# Tuning an antibody Fv against a CS domain-containing protein

Target, a CS domain-containing protein from Cladocopium goreaui: MRTEVFVPITDDVQAKDVTVDIRRSHLSVRVKDQLPLEGQLWKDIRADESGWLIDKEANQRCIIVTLIKRDAGRL

Starting antibody Fv: VH: QVQLQQSGAELMKPGASVKISCKATGYTFRSFEMEWVKQRPGHGLEWIGEIIPRSGNTNYNEKFKGKATFTADTSSNTAYMQLSSLTSEDSAVYYCARNLQGGVGGFDYWGQGTSVTVSS VL: DIKMTQSPSSMYASLGERVTITCKASQDIEGFLSWFQQKPGKSPKTLIYRTKNLADGVPSRFSGSGSGQDYSLTISSLEYEDMGIYYCLQTIKKPPTFGSGTKLEIK

Predicted starting complex, target first:
Amino acid sequence: MRTEVFVPITDDVQAKDVTVDIRRSHLSVRVKDQLPLEGQLWKDIRADESGWLIDKEANQRCIIVTLIKRDAGRL
Amino acid sequence: QVQLQQSGAELMKPGASVKISCKATGYTFRSFEMEWVKQRPGHGLEWIGEIIPRSGNTNYNEKFKGKATFTADTSSNTAYMQLSSLTSEDSAVYYCARNLQGGVGGFDYWGQGTSVTVSS
Amino acid sequence: DIKMTQSPSSMYASLGERVTITCKASQDIEGFLSWFQQKPGKSPKTLIYRTKNLADGVPSRFSGSGSGQDYSLTISSLEYEDMGIYYCLQTIKKPPTFGSGTKLEIK
């Protein structure tokens, strides 16, 4: 099962300006020198299957982070 | 493990169209950019363009606009590239590749390649 | 488009030798440079991304360095399995562009 996190960005933000740190129980999104999103995740995720990209969502440019939830039976 | 499995070799006549598939397994297909690359002896490697499977948004190298068309089917985790109006200049090996980190992280996994031969 | 100039175009080296391949960009690419290896009849295999980060499963004898416009791939002690063609790739600006390749042969 996947969850998407959307971080709105201005048109001048390019992928090179973005750092997304996806860990088993932590997520941070940095845009240039700002940290618009950081925190512990309430459910563990599979970091190696998770990722991010820049795209439009509802006509708004966003960083879209896809988090793949860890399945207890899959460990 | 990430795997990109491409469709098999194609022998084509000039003027025809061909559609190459790239099936992704081992990761969330819709959430990573998919790149297409052309390789010919003597011409090196050329980026054809990319698709974002979740939205269908594409970006084409200007050189290949009108030649290549990308689609993606998130229900089958498969990306497609169609090449139209084939000429001998289109004879090449074509690769799909996954891009990292919003399109700037580099191509980390490559398909095995699809050879297209256009007869003269 | 960013031009990637790769040197040398080909080289011979001995087993155990230290090998360095260089790649120069026509403008600053801010470290967004990858190296990959292609063996005859095979698909590319990525060795290094973002200048110096080793891809999974790549031996530690491979390393990358550089900044700005100038980048290098080094093999600290050449092994027989390292034969092939090496390419650089910049991904900072579209279109991503490739170096012309360095053919590495073992004498």

The site was mostly an exposed face of the target's strands, bordered by the helical residues A15, K16 and A47 to E49. Heavy-chain CDR-H1 lay over target R2, E4, T66 and I68, CDR-H2 met L53, D55 and E57, and CDR-H3 ran alongside W52. The light chain touched K16. Residues are numbered sequentially along each chain, not by an antibody numbering scheme.

Every structure and binding outcome here is a prediction, with no experimental affinity measurement behind it. Each mutant was made from, and compared with, the best design so far, called the reference.

## CDR-H2 and the acidic patch

Heavy-chain S55N made the modelled interaction much weaker. The serine had hydrogen-bonded to target D55, whereas the mutant could not be placed on the target with confidence. Asparagine can also donate a hydrogen bond, so its larger size or different geometry may have been the obstacle.

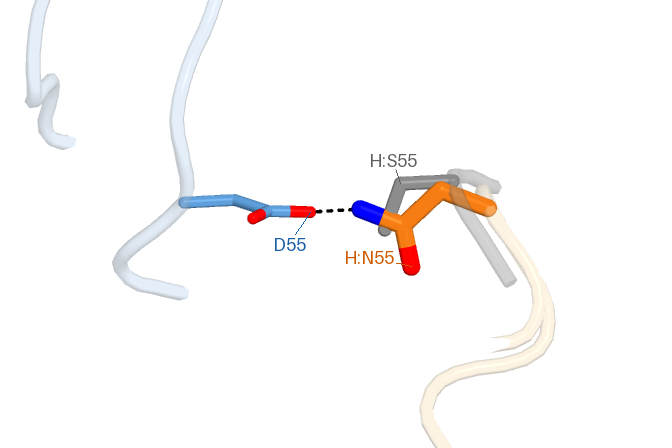
Heavy-chain S55N beside target D55, with the old side chain in gray, the new one in orange and the target's residues in blue. Each close-up shows one of several predicted models, with close polar atoms joined by dashes; a bond that most other predictions lack is treated as absent in the text.

With heavy-chain R54Y, the modelled interface deteriorated. Arginine had formed salt bridges with target E4 and E57 and rested against L53 and I64. Tyrosine kept that packing, touched E4 and hydrogen-bonded to E57, but a neutral ring cannot form salt bridges. Other contacts also disappeared, including the backbone hydrogen bond between heavy-chain G102 and target W52.

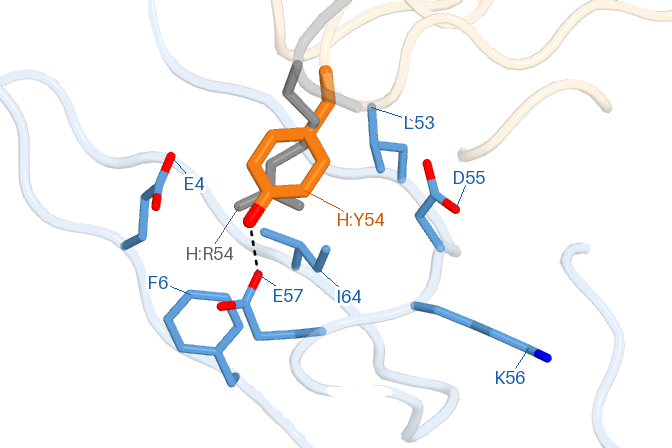
Heavy-chain R54Y among target E4, L53, E57 and I64.

## CDR-H3 beside target W52

Heavy-chain Q101I scored far below the reference. Glutamine had lain against target W52, and with isoleucine no reliable complex emerged. A hydrophobic side chain might seem a natural partner for tryptophan, but branching close to the backbone may have suited this loop poorly.

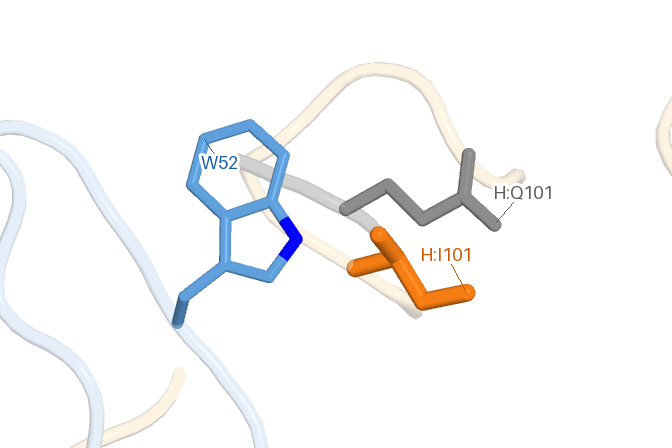
Heavy-chain Q101I next to target W52.

Heavy-chain Q101N strengthened the modelled interaction and became the reference. Asparagine, which keeps the amide but is one carbon shorter, only grazed target W52, so its contacts did not explain the gain. Perhaps the loop accommodated a compact polar residue more easily.

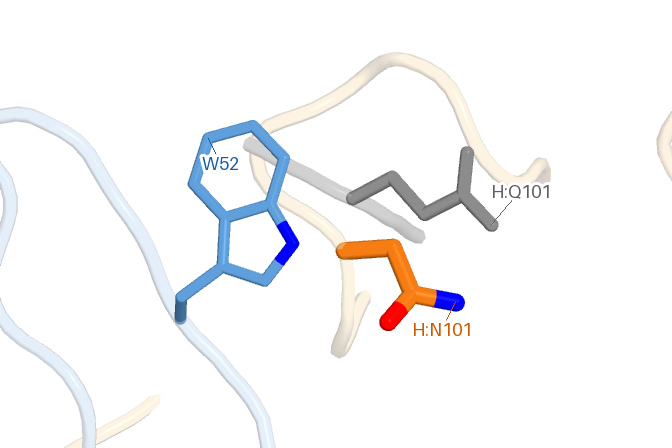
Heavy-chain Q101N next to target W52.

## CDR-H1 and neighboring loops

The heavy-chain T28F mutant was inferior by the score. Threonine, initially near target E49 and I68, packed against R2 in the current reference. Phenylalanine kept R2 and also reached T66 and I68, so the extra contact brought no benefit, for reasons the contacts left unclear.

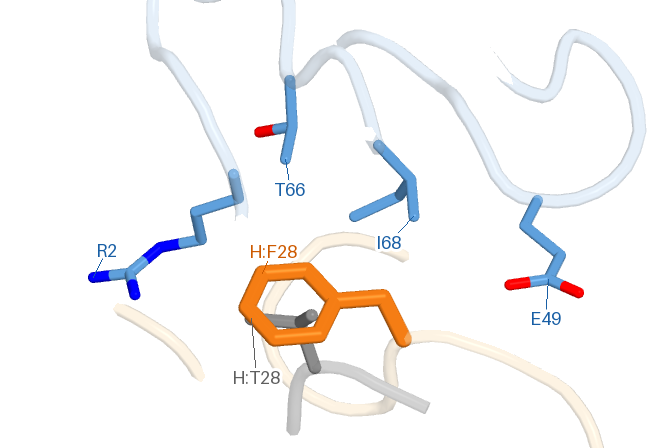
Heavy-chain T28F with target R2, E49, T66 and I68.

Combining heavy-chain T28N, E33Y and N57K with light-chain E30Y made the modelled interface deteriorate sharply. In the reference, heavy-chain T28 met target R2, E33 brushed L53 and N57 hydrogen-bonded to D55, while light-chain E30 lightly touched K16. The mutant had no dependable binding arrangement, and no single mutation could be blamed.

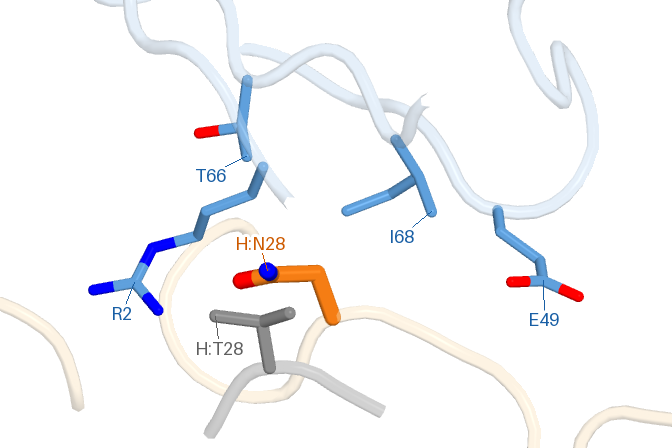
Heavy-chain T28N with target R2, E49, T66 and I68.

A mutant carrying heavy-chain E33D, I52V and N57D plus light-chain I92L scored far below the reference. Heavy-chain E33 had grazed target L53, I52 had covered L53 and D55, and N57 had bonded to D55, while light-chain I92 leaned on K16. Again the complex could not be modelled confidently. N57D would put a negative charge beside target D55, a plausible cause that was not isolated.

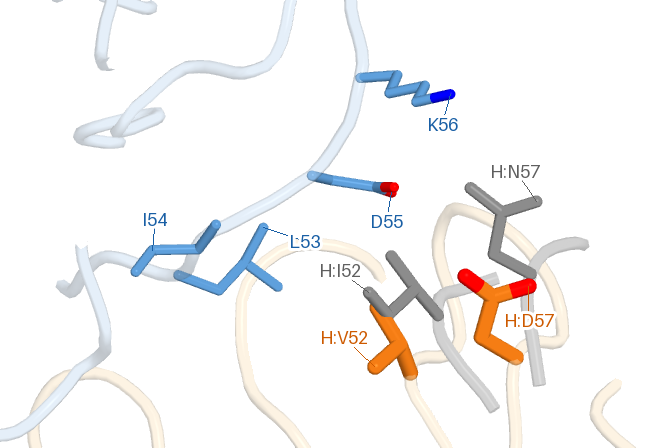
Heavy-chain I52V and N57D along target L53 to K56.

## The region near target D48

Light-chain D56F left the modelled interaction essentially unchanged, and the reference stayed. Neither aspartate nor phenylalanine made a consistent target contact from this CDR-L2 position, which probably explains why so large a chemical change mattered so little.

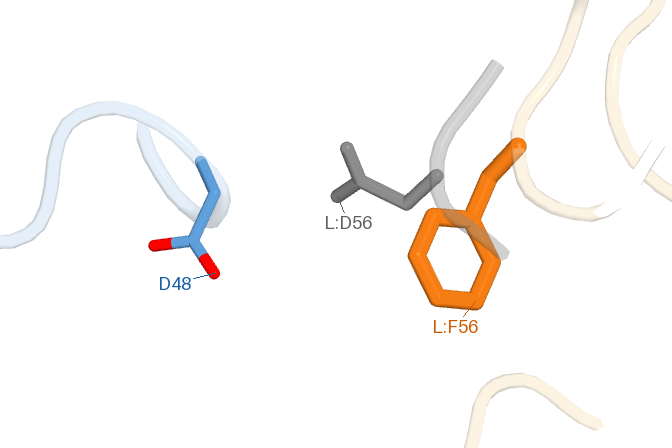
Light-chain D56F near target D48.

Heavy-chain L100A weakened the modelled interaction. Neither side chain at this CDR-H3 position engaged the target steadily, so no lost contact accounted for the result. Leucine may have helped support the loop in a way that alanine could not.

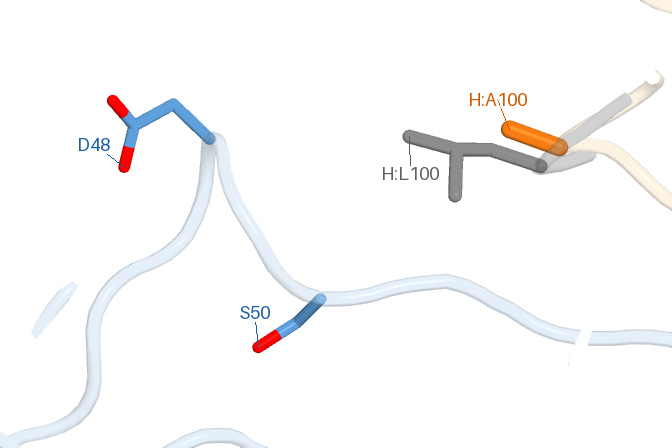
Heavy-chain L100A near target D48 and S50.

With heavy-chain L100K the modelled interface improved, and this mutant became the reference, retaining N101. Where leucine had found no steady partner, lysine hydrogen-bonded to the backbone of target D48. Its long, flexible side chain ends in a positive hydrogen-bond donor, which likely suited a backbone carbonyl beside the acidic D48 and E49.

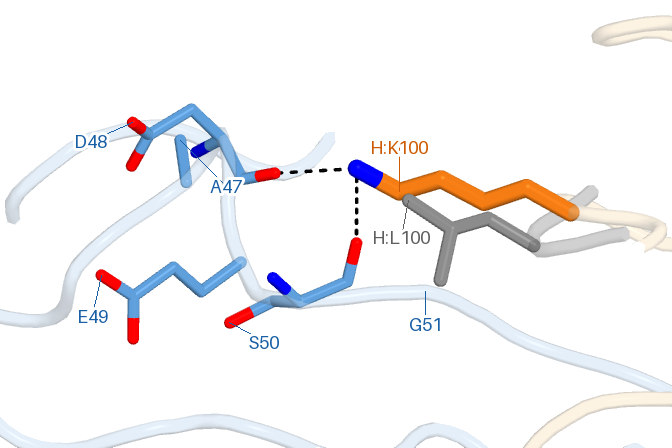
Heavy-chain L100K beside target A47 to G51.

## Around the strand face

Heavy-chain E33Y, on its own, scored below the reference. Glutamate had by now settled against target L53. Tyrosine preserved that contact and added a hydrogen bond to the I54 backbone, but heavy-chain T28 lost touch with target R2. The bulky ring may have shifted CDR-H1 at a cost greater than the new bond was worth.

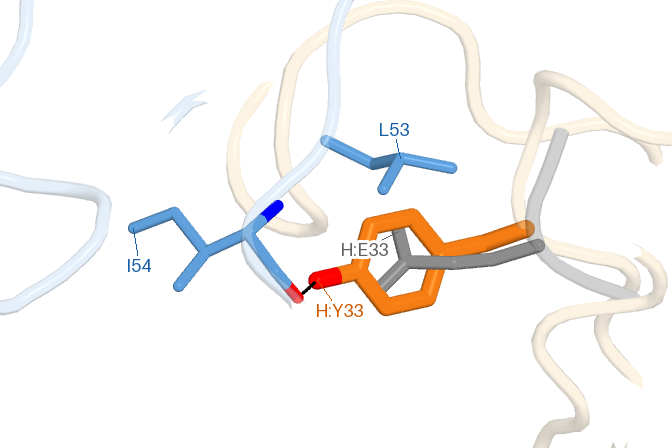
Heavy-chain E33Y with target L53 and I54.

Heavy-chain T28F, tested in the K100 background, made the modelled interaction weaker. Phenylalanine packed on target R2, as threonine had. However, heavy-chain R30 lost both its contact with R2 and its salt bridge to E4, and S31 switched its hydrogen bond from T66 to E4. The ring and the long arginine may have competed for space.

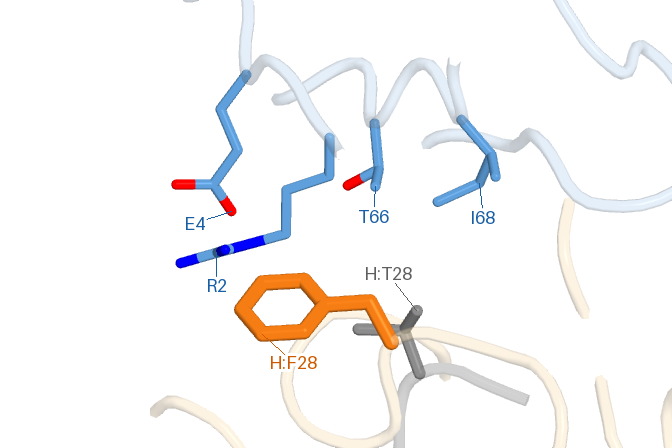
Heavy-chain T28F with target R2, E4, T66 and I68.

Light-chain K93N scored about level with the reference and was not kept. Neither residue at this CDR-L3 position had a lasting target contact, so removing the charge apparently mattered little.

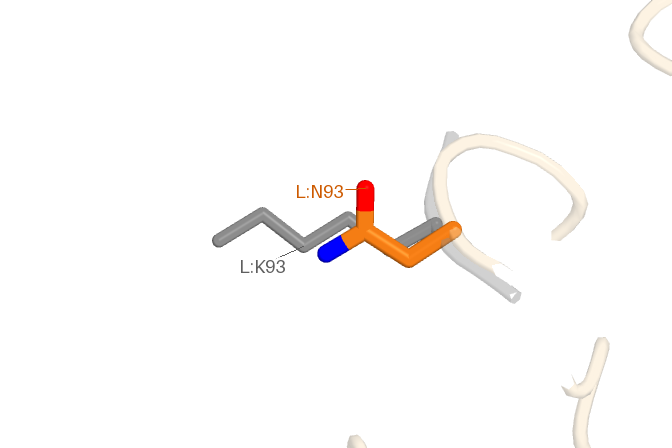
Light-chain K93N, with no target residue close enough to be drawn.

Heavy-chain R54T was greatly inferior by the score. In this reference, arginine formed salt bridges with target E4, D55 and E57 and packed against I64. With threonine, no trustworthy placement was found. Like tyrosine, it lacks the charge that this acidic cluster seemed to require, and it is also much shorter.

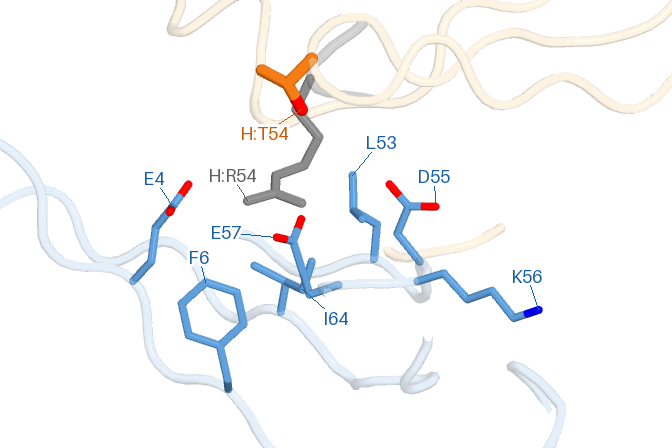
Heavy-chain R54T among target E4, D55, E57 and I64.

Heavy-chain T28F, R30S and F107M together with light-chain K93N improved the modelled interface, and all four were carried into the new reference. Heavy-chain F28 spread across target M1, R2 and I68, where threonine had met only R2. Heavy-chain R30 had bridged to E4 but also held its positive charge close to R2, whereas S30 hydrogen-bonded to R2. Heavy-chain S31 moved its hydrogen bond from T66 to R2, and F32 gained packing on T66.

Heavy-chain position 107 and light-chain position 93 had no steady target contact before or after. Since T28F alone had twice scored below its reference, the serine may have made room for the ring while relieving charge repulsion. R30S and F107M were never tested singly, so the credit belongs to the combination.

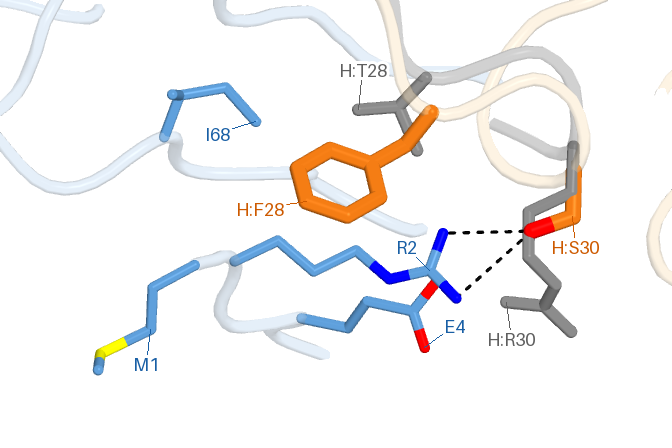
Heavy-chain T28F and R30S with target M1, R2, E4 and I68.

## Across the CDR loops

Heavy-chain K100F made the modelled interaction far weaker. Lysine had hydrogen-bonded to the target D48 backbone and paired its own backbone with that of W52. Phenylalanine lost both bonds and only skimmed G51 and W52. Heavy-chain N101 gained a hydrogen bond to W52, but F32 lost its contact with T66. Together with leucine and alanine, this suggested that the position needed a long polar side chain.

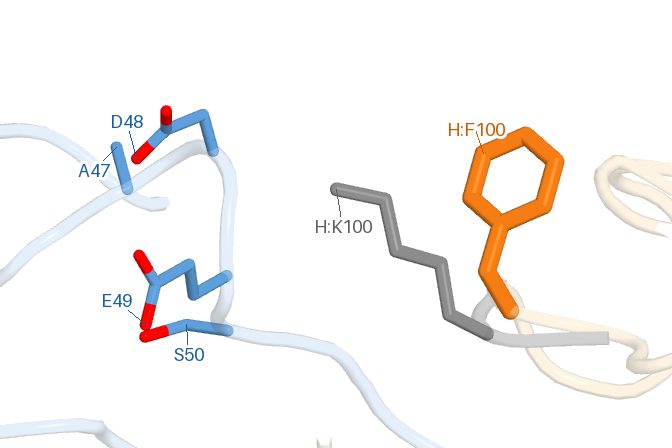
Heavy-chain K100F beside target A47 to S50.

Light-chain T51S made no appreciable difference to the modelled interface, so the reference stood. The mutation only removed a methyl group in CDR-L2, and neither residue held a contact with the target.

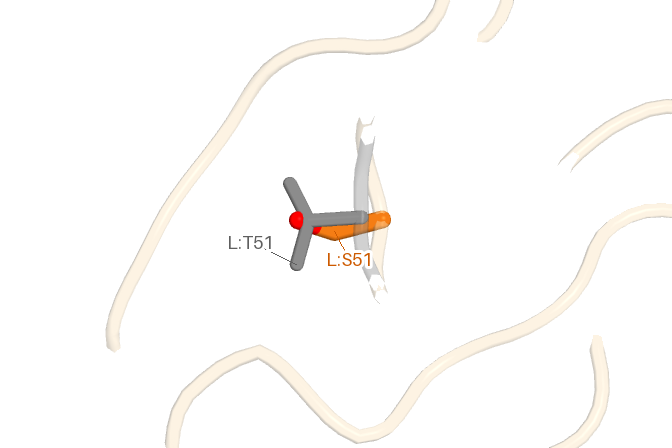
Light-chain T51S, with no target residue close enough to be drawn.

The heavy-chain combination F28L, S31K, I52V and S55R scored far below the reference. L28 kept target R2 and I68 but lost M1, and V52 kept L53 but lost D55. K31 gave up serine's hydrogen bond to R2 and formed a salt bridge with E4, placing a positive charge beside R2. R55 replaced the hydrogen bond to D55 with a salt bridge.

Heavy-chain R54 gained bonds to target D55 and the K56 backbone but lost E4, while S30 and K100 lost their hydrogen bonds to R2 and D48. The new salt bridges apparently did not offset the disruption, though the individual effects could not be separated.

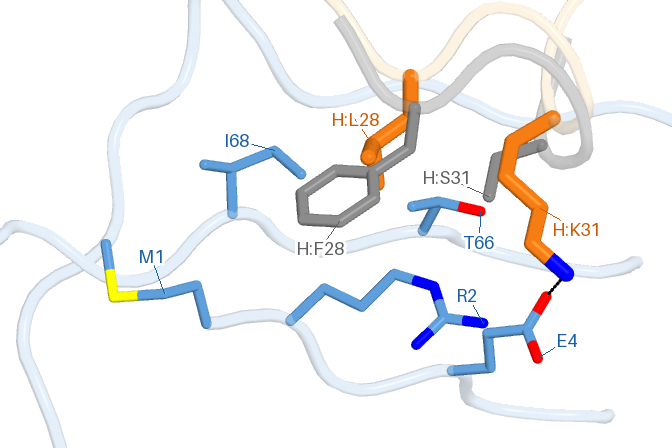
Heavy-chain S31K and F28L with target M1, R2, E4, T66 and I68.

## The resulting interface

The best design carried heavy-chain T28F, R30S, L100K, Q101N and F107M with light-chain K93N. It scored far above the starting Fv, and its interface was predicted with confidence.

Best design: VH: QVQLQQSGAELMKPGASVKISCKATGYFFSSFEMEWVKQRPGHGLEWIGEIIPRSGNTNYNEKFKGKATFTADTSSNTAYMQLSSLTSEDSAVYYCARNKNGGVGGMDYWGQGTSVTVSS VL: DIKMTQSPSSMYASLGERVTITCKASQDIEGFLSWFQQKPGKSPKTLIYRTKNLADGVPSRFSGSGSGQDYSLTISSLEYEDMGIYYCLQTINKPPTFGSGTKLEIK

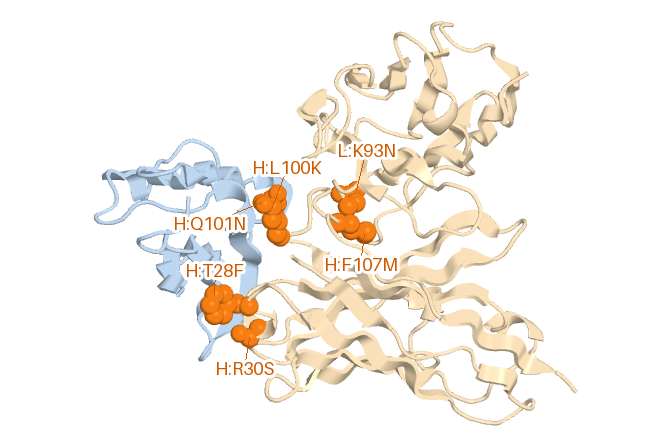
The whole final complex, with the target in pale blue, the Fv in pale orange and the side chains that differ from the start as orange spheres.

The predictions favored an interface carried mainly by the heavy chain, with long positive side chains in two places: R54 against target E4 and E57, and K100 reaching the D48 backbone. Heavy-chain S55 and N57 supplied small, neutral hydrogen-bond partners for target D55, and I52 covered L53. In CDR-H3, the compact polar N101 was preferred, while the backbones of K100 and G102 paired with target W52. Near target M1, R2 and I68, heavy-chain F28 was favored only in the combination that included S30, which joined S31 in bonding to R2.

The predictions argued against removing the charge at heavy-chain 54 or 100, enlarging 55, or placing isoleucine at 101 or tyrosine at 33. More tentatively, they discouraged like charges beside target R2 or D55. Light-chain F32 and I92 provided packing on target K16, while single mutations at light-chain positions without steady contacts offered no predicted gain.